Substitutions in a minibinder against ribonuclease VapC

The starting design was a helical minibinder of 63 residues that lay with its first helix along a largely helical face of ribonuclease VapC. None of the binders described here was made or assayed, so all structures and effects on binding are predictions.

Target sequence: MILDTSFLIDLFKNKPEAIIKAQELDKTSQPMRTTTITVFELWQGLEDLQNPIKRNRMEQFLNSQGLLQFDVESAKKAGIIFAQLERRGEIIEEGDCMIAGIALHHNEPLLTRNTKHFKRIKGLKIETY

Starting binder sequence: MSFMEFVMQTMRDELEELFKDVSNKEEKKAIVKEYWNENGFDLSDFPEFLQKLEKMFQEILNR

Co-folded model of the target and the binder:
């Protein structure tokens, strides 16, 4: 399962829905992974926050998770997704397309709060909380 | 590190920041109570996590 940026932010902010989901996930043996795109998005927010305790805590957590790269095949899928959505007038953020490209390339479900954005992407398995 | 370990460590970090320059035990108890109310949610299906949180809060209050 791939963790979207929204889930990690909500977990870091103690959002009840995210904590309840996290407890369920901790009871499974399912591998959890994040993406280099999510690392980029988290570090933008952590730099704006300028709290070294929170940065160190997030880094420690991310180092304990699996990590998926935005590789060539994921990038091709993301570019196709972006162009198809743009032609339909259904623009989503490039970061979301990149994460979707990774998830499609690995054929793994994506855990996210942003179901409306990702639902536009055919073949993407979505789990919410 | 599990998700719940991450959550607990994050809550500990926040409480320790809130306790900066606070030495009165009753004031600390009020801060923990307010923190719990702001971050409180129904965890009745997860009693083991609630017990771990309560233990962590007692440890912090006794420091």
């Amino acid at each position: 399962m791939i963790l979207d940026t929204s889930f990690l932010i909500d977990l870091f902010k103690n959002k009840p829905e995210a904590i309840i989901k996290a407890q369920e996930l901790d009871k499974t043996s399912q591998p959890m992974r994040t993406t280099t795109i999510t690392v980029f998005e988290l570090w933008q927010g952590l730099e704006d926050l300028q709290n070294p305790i929170k940065r160190n805590r997030m880094e420690q957590f991310l180092n304990s998770q699996g990590l998926l790269q935005f590789d060539v095949e994921s990038a091709k899928k993301a570019g196709i997704i972006f162009a198809q959505l743009e032609r339909r007038g259904e623009i989503i953020e490039e970061g979301d397309c990149m994460i979707a490209g990774i998830a499609l390339h690995h054929n793994e479900p994506l855990l996210t709060r942003n179901t409306k954005h990702f639902k536009r992407i055919k073949g993407l398995k979505i789990e919410t909380y | 590190m599990s998700f719940m370990e991450f959550v607990m460590q994050t809550m500990r970090d926040e409480l320790e920041e809130l306790f900066k320059d606070v030495s009165n035990k009753e004031e600390k108890k009020a801060i923990v109570k307010e923190y719990w109310n702001e971050n409180g949610f129904d965890l009745s299906d997860f009693p083991e996590f609630l017990q771990k949180l309560e233990k962590m809060f007692q440890e912090i209050l006794n420091r």

The binder's Phe3, Met4, Phe6 and Val7 covered a hydrophobic patch that included the target's Leu11, Phe12, Ala22 and Phe61. Farther along the helix, Asp13 and Glu14 formed salt bridges with the target's Arg57 and Lys54. The binder's second helix reached the target's Asn14, and the following loop lay near its Pro16 and Ile20. Each mutant was built from and compared with the template, the best design so far, which at first was this one.

The first mutant, F6S/D13W, had weaker predicted binding. Phe6 had rested against the target's Leu11, Phe12, Arg57, Met58 and Phe61, whereas serine only grazed Ser64 and Gln65 in a shifted pose. Trp13 lay against the target's Gln60, without aspartate's salt bridge to Arg57. Losing either the aromatic ring or the charge pair could have been responsible.

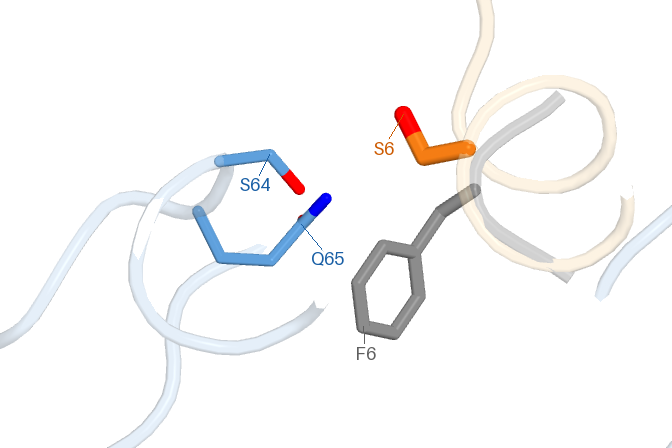
F6S near the target's Ser64 and Gln65, with the old binder laid onto the new pose, the old side chain in gray, the new one in orange and target residues in blue. Each close-up shows one of several predicted models, with close polar atoms joined by dashes; only those that persist from model to model count as bonds in the text.

With E17L/N39A, predicted affinity was essentially unchanged. Glu17 had hydrogen-bonded to the target's Asn51 and touched Ile53, but leucine hardly reached either. Ala39 gave up a hydrogen bond to the target's Asn14, while the binder's Thr10 gained one, perhaps in compensation. The template was retained.

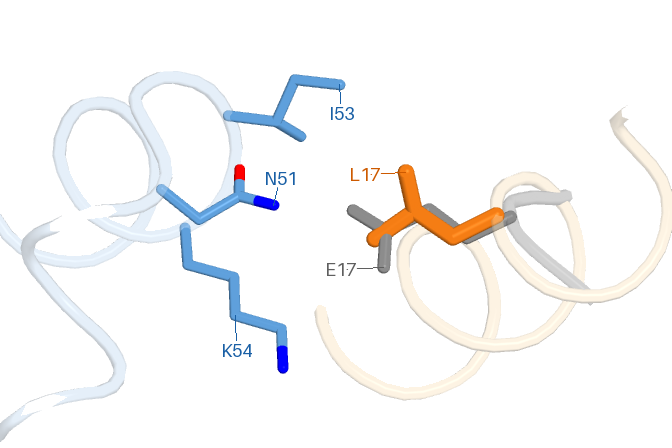
E17L beside the target's Asn51, Ile53 and Lys54.

Predicted affinity fell sharply for S2A/D13N. Ser2 had made little contact, while Asp13 had paired with the target's Arg57, a salt bridge that neutral asparagine cannot form. Serine just before a helix can also stabilize its first turn. Either loss might have mattered, but the mutant had no reliable pose from which to judge.

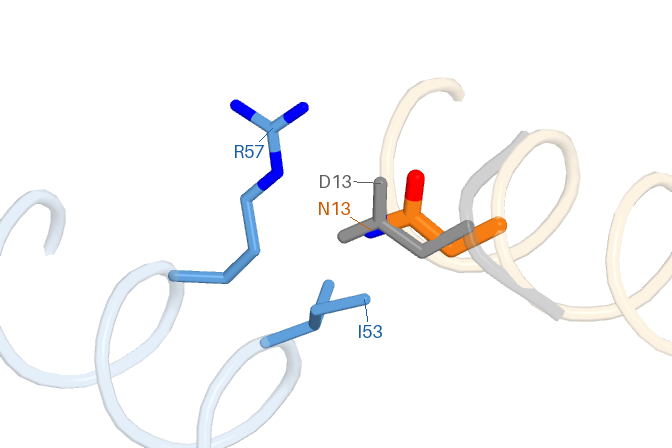
The site of D13N, with the target's Ile53 and Arg57.

The single substitution V7K weakened predicted binding. Valine had fitted against the target's Leu11 and Ile19. Lysine left Ile19 and hydrogen-bonded to Asn14 and the backbone of Leu11, while the binder's Met4, Phe6 and Thr10 lost hydrophobic contacts. The new bonds apparently did not repay the disturbance caused by a long, charged side chain.

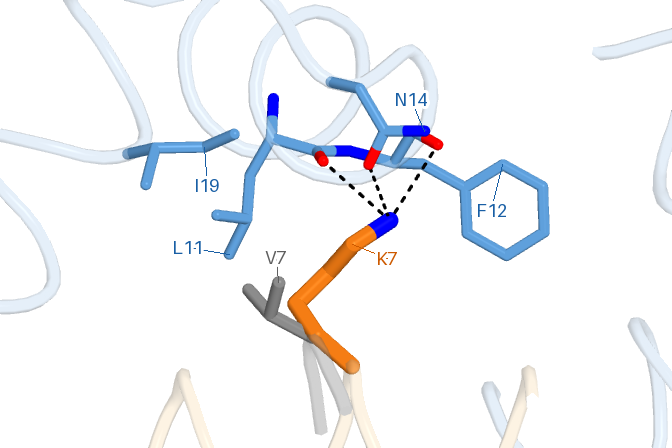
V7K among the target's Leu11, Phe12, Asn14 and Ile19.

For F3E, predicted binding was much weaker, and no dependable pose emerged. Phe3 had been enclosed by the target's Leu3, Phe7, Leu11, Ala22, Leu25, Met32 and Phe61, with Asp26 alongside. Glutamate would have brought a negative charge into this oily pocket, next to another acid, which probably explained the loss.

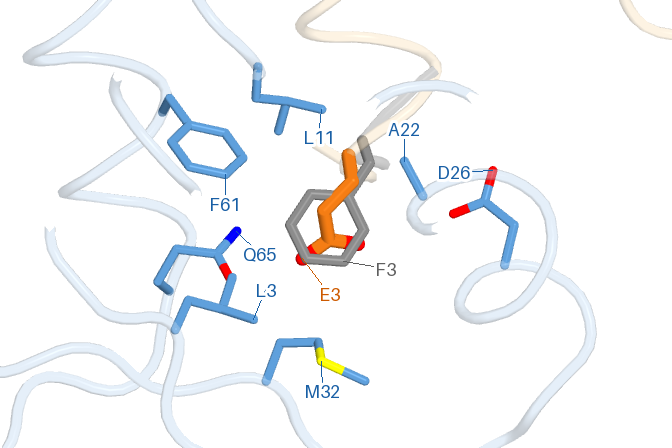
The site of F3E, with the target's Leu3, Leu11, Ala22, Asp26, Met32, Phe61 and Gln65.

V7Y/E17M lowered predicted affinity. Like lysine, Tyr7 exchanged valine's contact with the target's Ile19 for hydrogen bonds to Asn14 and the Leu11 backbone. Met17 touched the target's Asn56 in place of Asn51 and Ile53. The pose shifted, and the binder's Met1 lost its hold on the target's Gln60, Phe61 and Gln65. Crowding at position 7 was a plausible cause, though the methionine may have contributed.

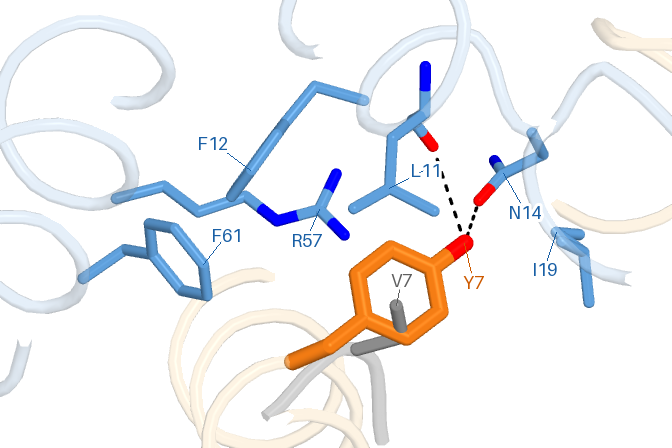
V7Y near the target's Leu11, Phe12, Asn14, Ile19, Arg57 and Phe61, with the old binder laid onto the new pose.

Predicted affinity rose with F3L/S44M. Leucine reached fewer pocket residues than phenylalanine had, but stayed against the target's Phe7, Ala22, Leu25 and Phe61 and kept the backbone hydrogen bond to Asp26. In the binder's loop, Ser44 had made no steady contact, whereas methionine lay on the target's Pro16. The binder's Ser2 also gained a hydrogen bond to Asp26. An easier fit in the pocket, added nonpolar contact from the loop, or both could have helped. This mutant became the template.

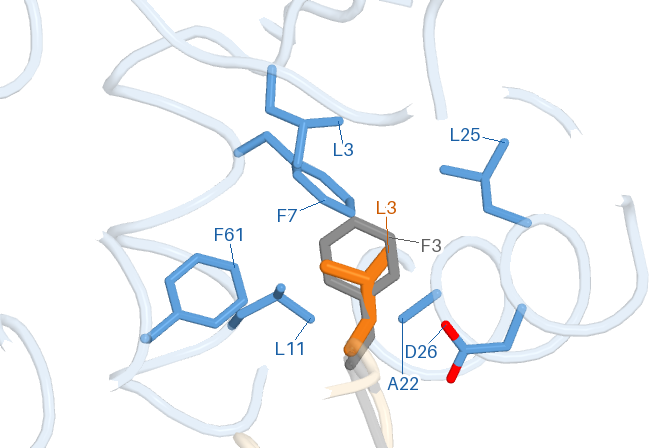
F3L in the pocket of the target's Leu3, Phe7, Leu11, Ala22, Leu25, Asp26 and Phe61.

F6Y gave weaker predicted binding. Tyrosine kept phenylalanine's contacts with the target's Leu11, Arg57, Met58 and Phe61 but lost Phe12. The binder's Thr10 also left Phe12, and its Gln9 no longer hydrogen-bonded to Arg57. The site seemed to have little tolerance for the size or polarity of an added hydroxyl group.

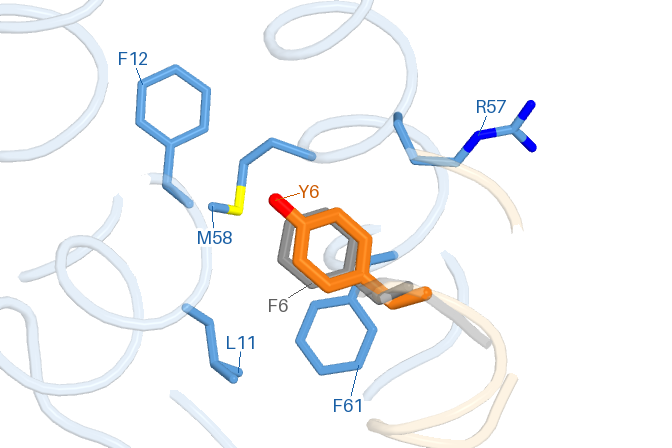
F6Y among the target's Leu11, Phe12, Arg57, Met58 and Phe61.

Q9G left predicted affinity about where it was. Glutamine had lain against the target's Arg57 and hydrogen-bonded to it, while glycine scarcely touched it. That bond was probably worth little, as is common where water can supply an alternative partner. The template kept Gln9.

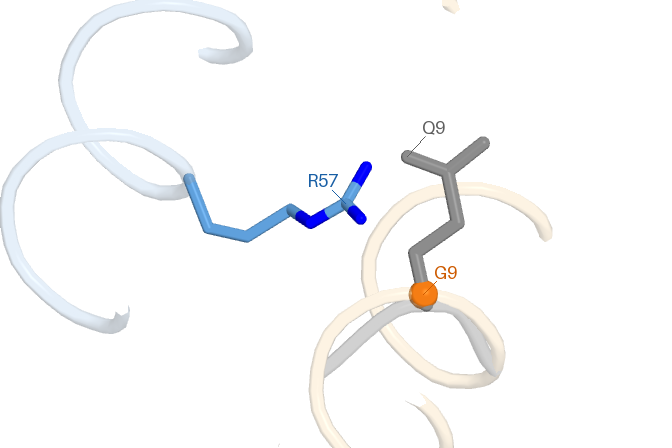
Q9G beside the target's Arg57.

Predicted binding weakened with D13P/F46M. Met46 preserved phenylalanine's contacts with the target's Ile19, Ile20 and Gln23. Pro13 still touched Ile53 but could not form the salt bridge with Arg57, and the binder's Phe6 and Gln9 also lost contact with that arginine. Since proline tends to distort a helix as well, it was the likelier cause, although the two substitutions were not separated.

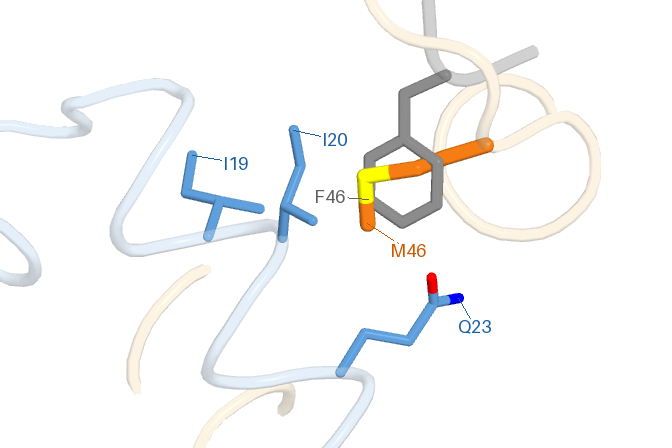
F46M against the target's Ile19, Ile20 and Gln23.

In the E17I mutant, predicted binding was stronger. In the template, Glu17 had only brushed the target's Asn51 and Ile53. Isoleucine settled against Ile53 and Lys54, whose side chain is nonpolar for much of its length. This packing appeared to account for the gain, which came even though the binder's Glu14 now lay near the like charge of the target's Asp48. Ile17 was carried into the new template.

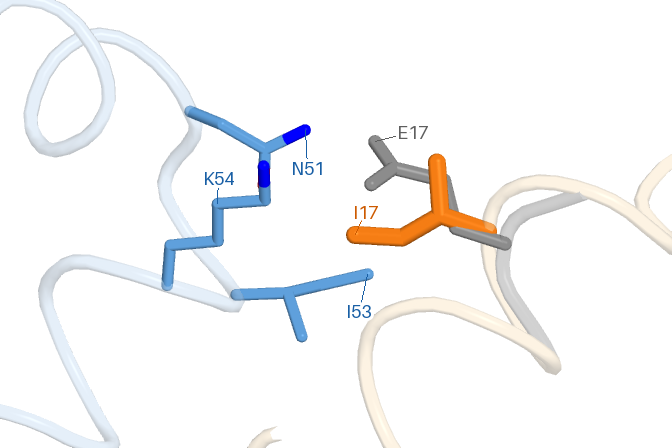
E17I beside the target's Asn51, Ile53 and Lys54.

T10A reduced predicted affinity. Threonine had touched the target's Phe12, whereas alanine fell short of it and only skimmed Arg57. Alanine suits a helix well, so the cost more likely came from uncovering part of the aromatic ring. Contacts gained elsewhere did not make up for it.

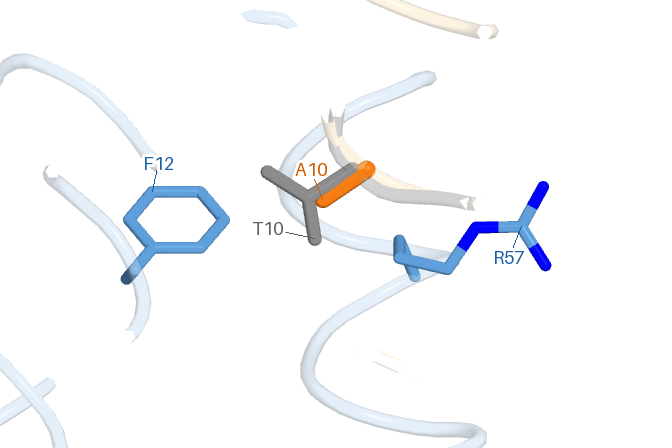
T10A near the target's Phe12 and Arg57.

Q9G/F46D made no appreciable difference to predicted binding. Gly9 again gave up the hydrogen bond to the target's Arg57. Asp46 replaced phenylalanine's packing on the target's Ile19, Ile20 and Gln23 with a hydrogen bond to Gln23. Because Q9G alone had been neutral in the earlier template, position 46 appeared to accept either kind of interaction. Neither substitution was adopted.

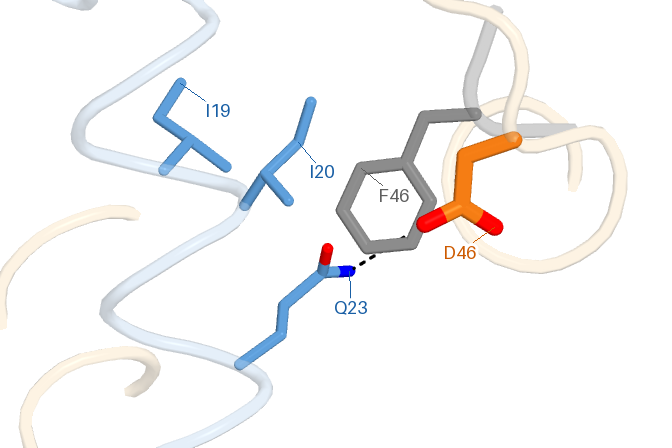
F46D near the target's Ile19, Ile20 and Gln23.

Predicted affinity dropped with I17E/E38D. Neither glutamate nor aspartate at binder position 38 made steady contact with the target. The restored Glu17 hydrogen-bonded to the target's Asn51 and touched Ile53, but lacked isoleucine's packing on Lys54. Reversal of the earlier gain was the simplest explanation.

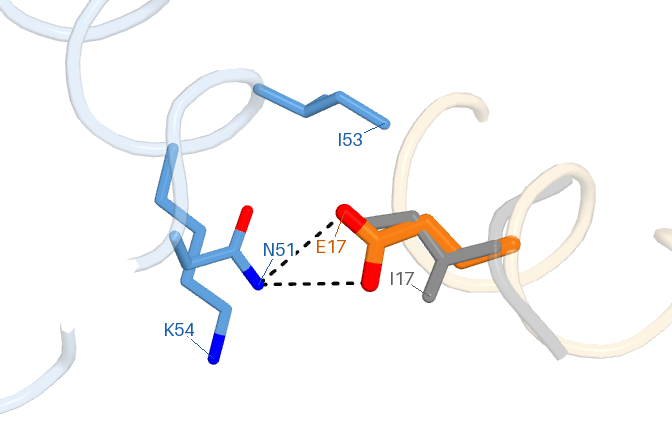
I17E beside the target's Asn51, Ile53 and Lys54.

For S2T, predicted affinity held steady. Serine and threonine both made only glancing contact with the target's Asp26, and both carry a hydroxyl group suited to the start of a helix. The extra methyl group seemed to add nothing, and Ser2 remained.

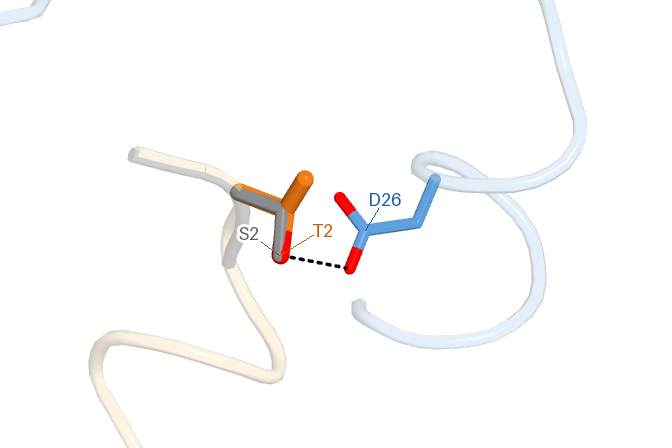
S2T next to the target's Asp26.

M4F caused a large fall in predicted affinity. Methionine had stretched across the target's Ile19, Ala22, Gln23 and Asp26. Phenylalanine lost this packing and kept only the backbone hydrogen bond to Asp26. Both residues are hydrophobic, so shape was probably decisive, with a flexible chain following a surface that a rigid ring could not.

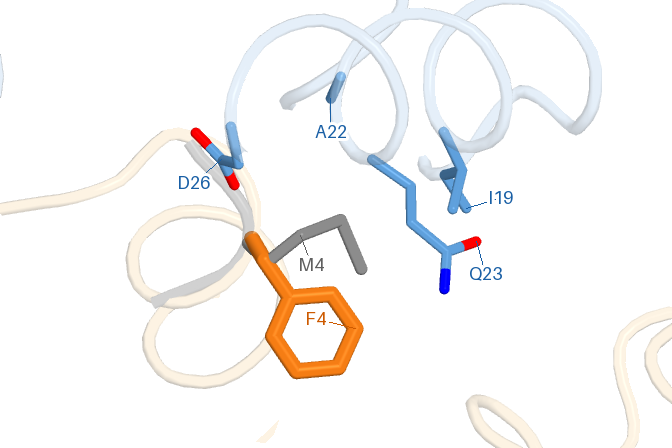
M4F near the target's Ile19, Ala22, Gln23 and Asp26.

With I17V, predicted binding was weaker. Valine is branched like isoleucine but one carbon shorter, and it lost the target's Lys54 and barely reached Ile53. The extra reach of isoleucine thus seemed to matter. A new hydrogen bond from the binder's Glu48 to the target's Gln23 did not offset the loss.

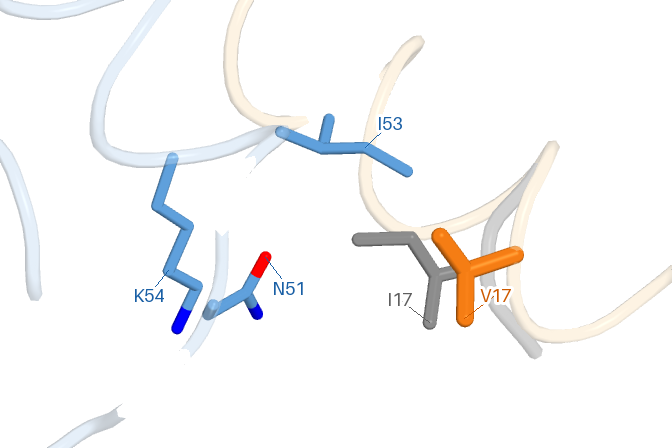
I17V beside the target's Asn51, Ile53 and Lys54.

S2T/I17E lowered predicted affinity. Thr2, like serine, hardly touched the target's Asp26, and Glu17 again traded packing on Lys54 for a hydrogen bond to Asn51. Since S2T alone had been neutral in this template, the loss could reasonably be assigned to glutamate.

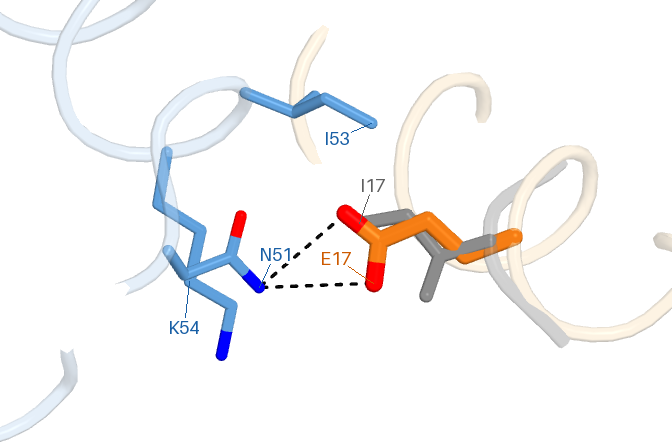
I17E in the S2T/I17E mutant, with the target's Asn51, Ile53 and Lys54.

Predicted binding was weaker for I17N/F46L. Asparagine kept isoleucine's contact with the target's Ile53 but not with Lys54, and the binder's Asp13 slipped off Ile53. Leu46 stayed on the target's Ile19 and Ile20 and touched Pro16 in place of Gln23. The other results at these positions pointed toward the polar Asn17, though a contribution from leucine could not be excluded.

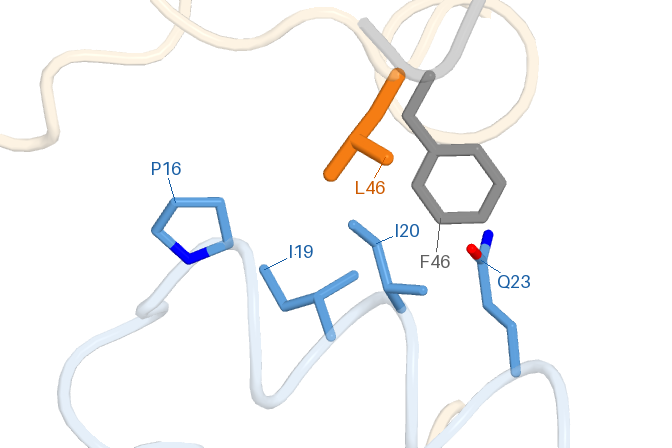
F46L among the target's Pro16, Ile19, Ile20 and Gln23.

The best design overall was therefore F3L/E17I/S44M. Its predicted binding was much stronger than that of the starting design, and its interface was modelled with confidence.

Final binder sequence: MSLMEFVMQTMRDELEILFKDVSNKEEKKAIVKEYWNENGFDLMDFPEFLQKLEKMFQEILNR

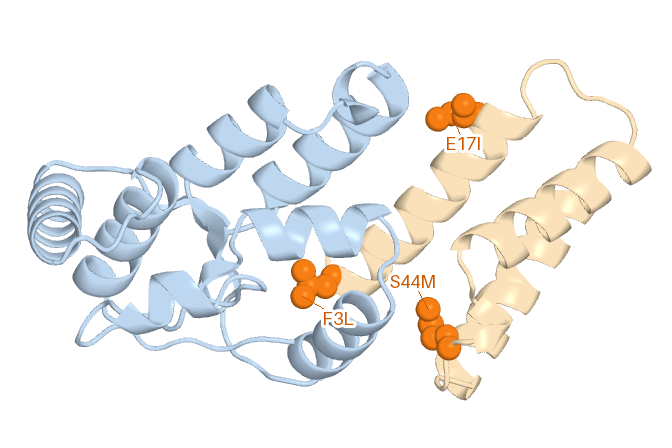
The whole final complex, with the target in pale blue, the binder in pale orange and the side chains that differ from the start as orange spheres.

The predictions favored a first helix with well-fitted nonpolar side chains along the target's hydrophobic patch. These were leucine at binder position 3, in the pocket by the target's Phe7, Leu25 and Phe61; flexible methionine at 4, across Ala22 and Gln23; phenylalanine at 6, against Phe12 and Met58; and compact valine at 7, between Leu11 and Ile19. Threonine at 10 helped cover the target's Phe12, and isoleucine at 17 reached its Ile53 and Lys54. Methionine at 44, on the target's Pro16, belonged to the favored set, though its effect was never separated from that of the leucine at 3. Aspartate at 13, opposite the target's Arg57, appeared worth keeping, but it too was only changed in double mutants. Positions 9 and 46 seemed more permissive, and position 2 accepted serine or threonine.

The predictions disfavored an acid at binder position 3, a rigid ring at 4, an added hydroxyl at 6, long or bulky polar residues at 7, alanine at 10, and shorter or polar residues at 17. On this surface, new hydrogen bonds were seldom predicted to make up for lost hydrophobic fit.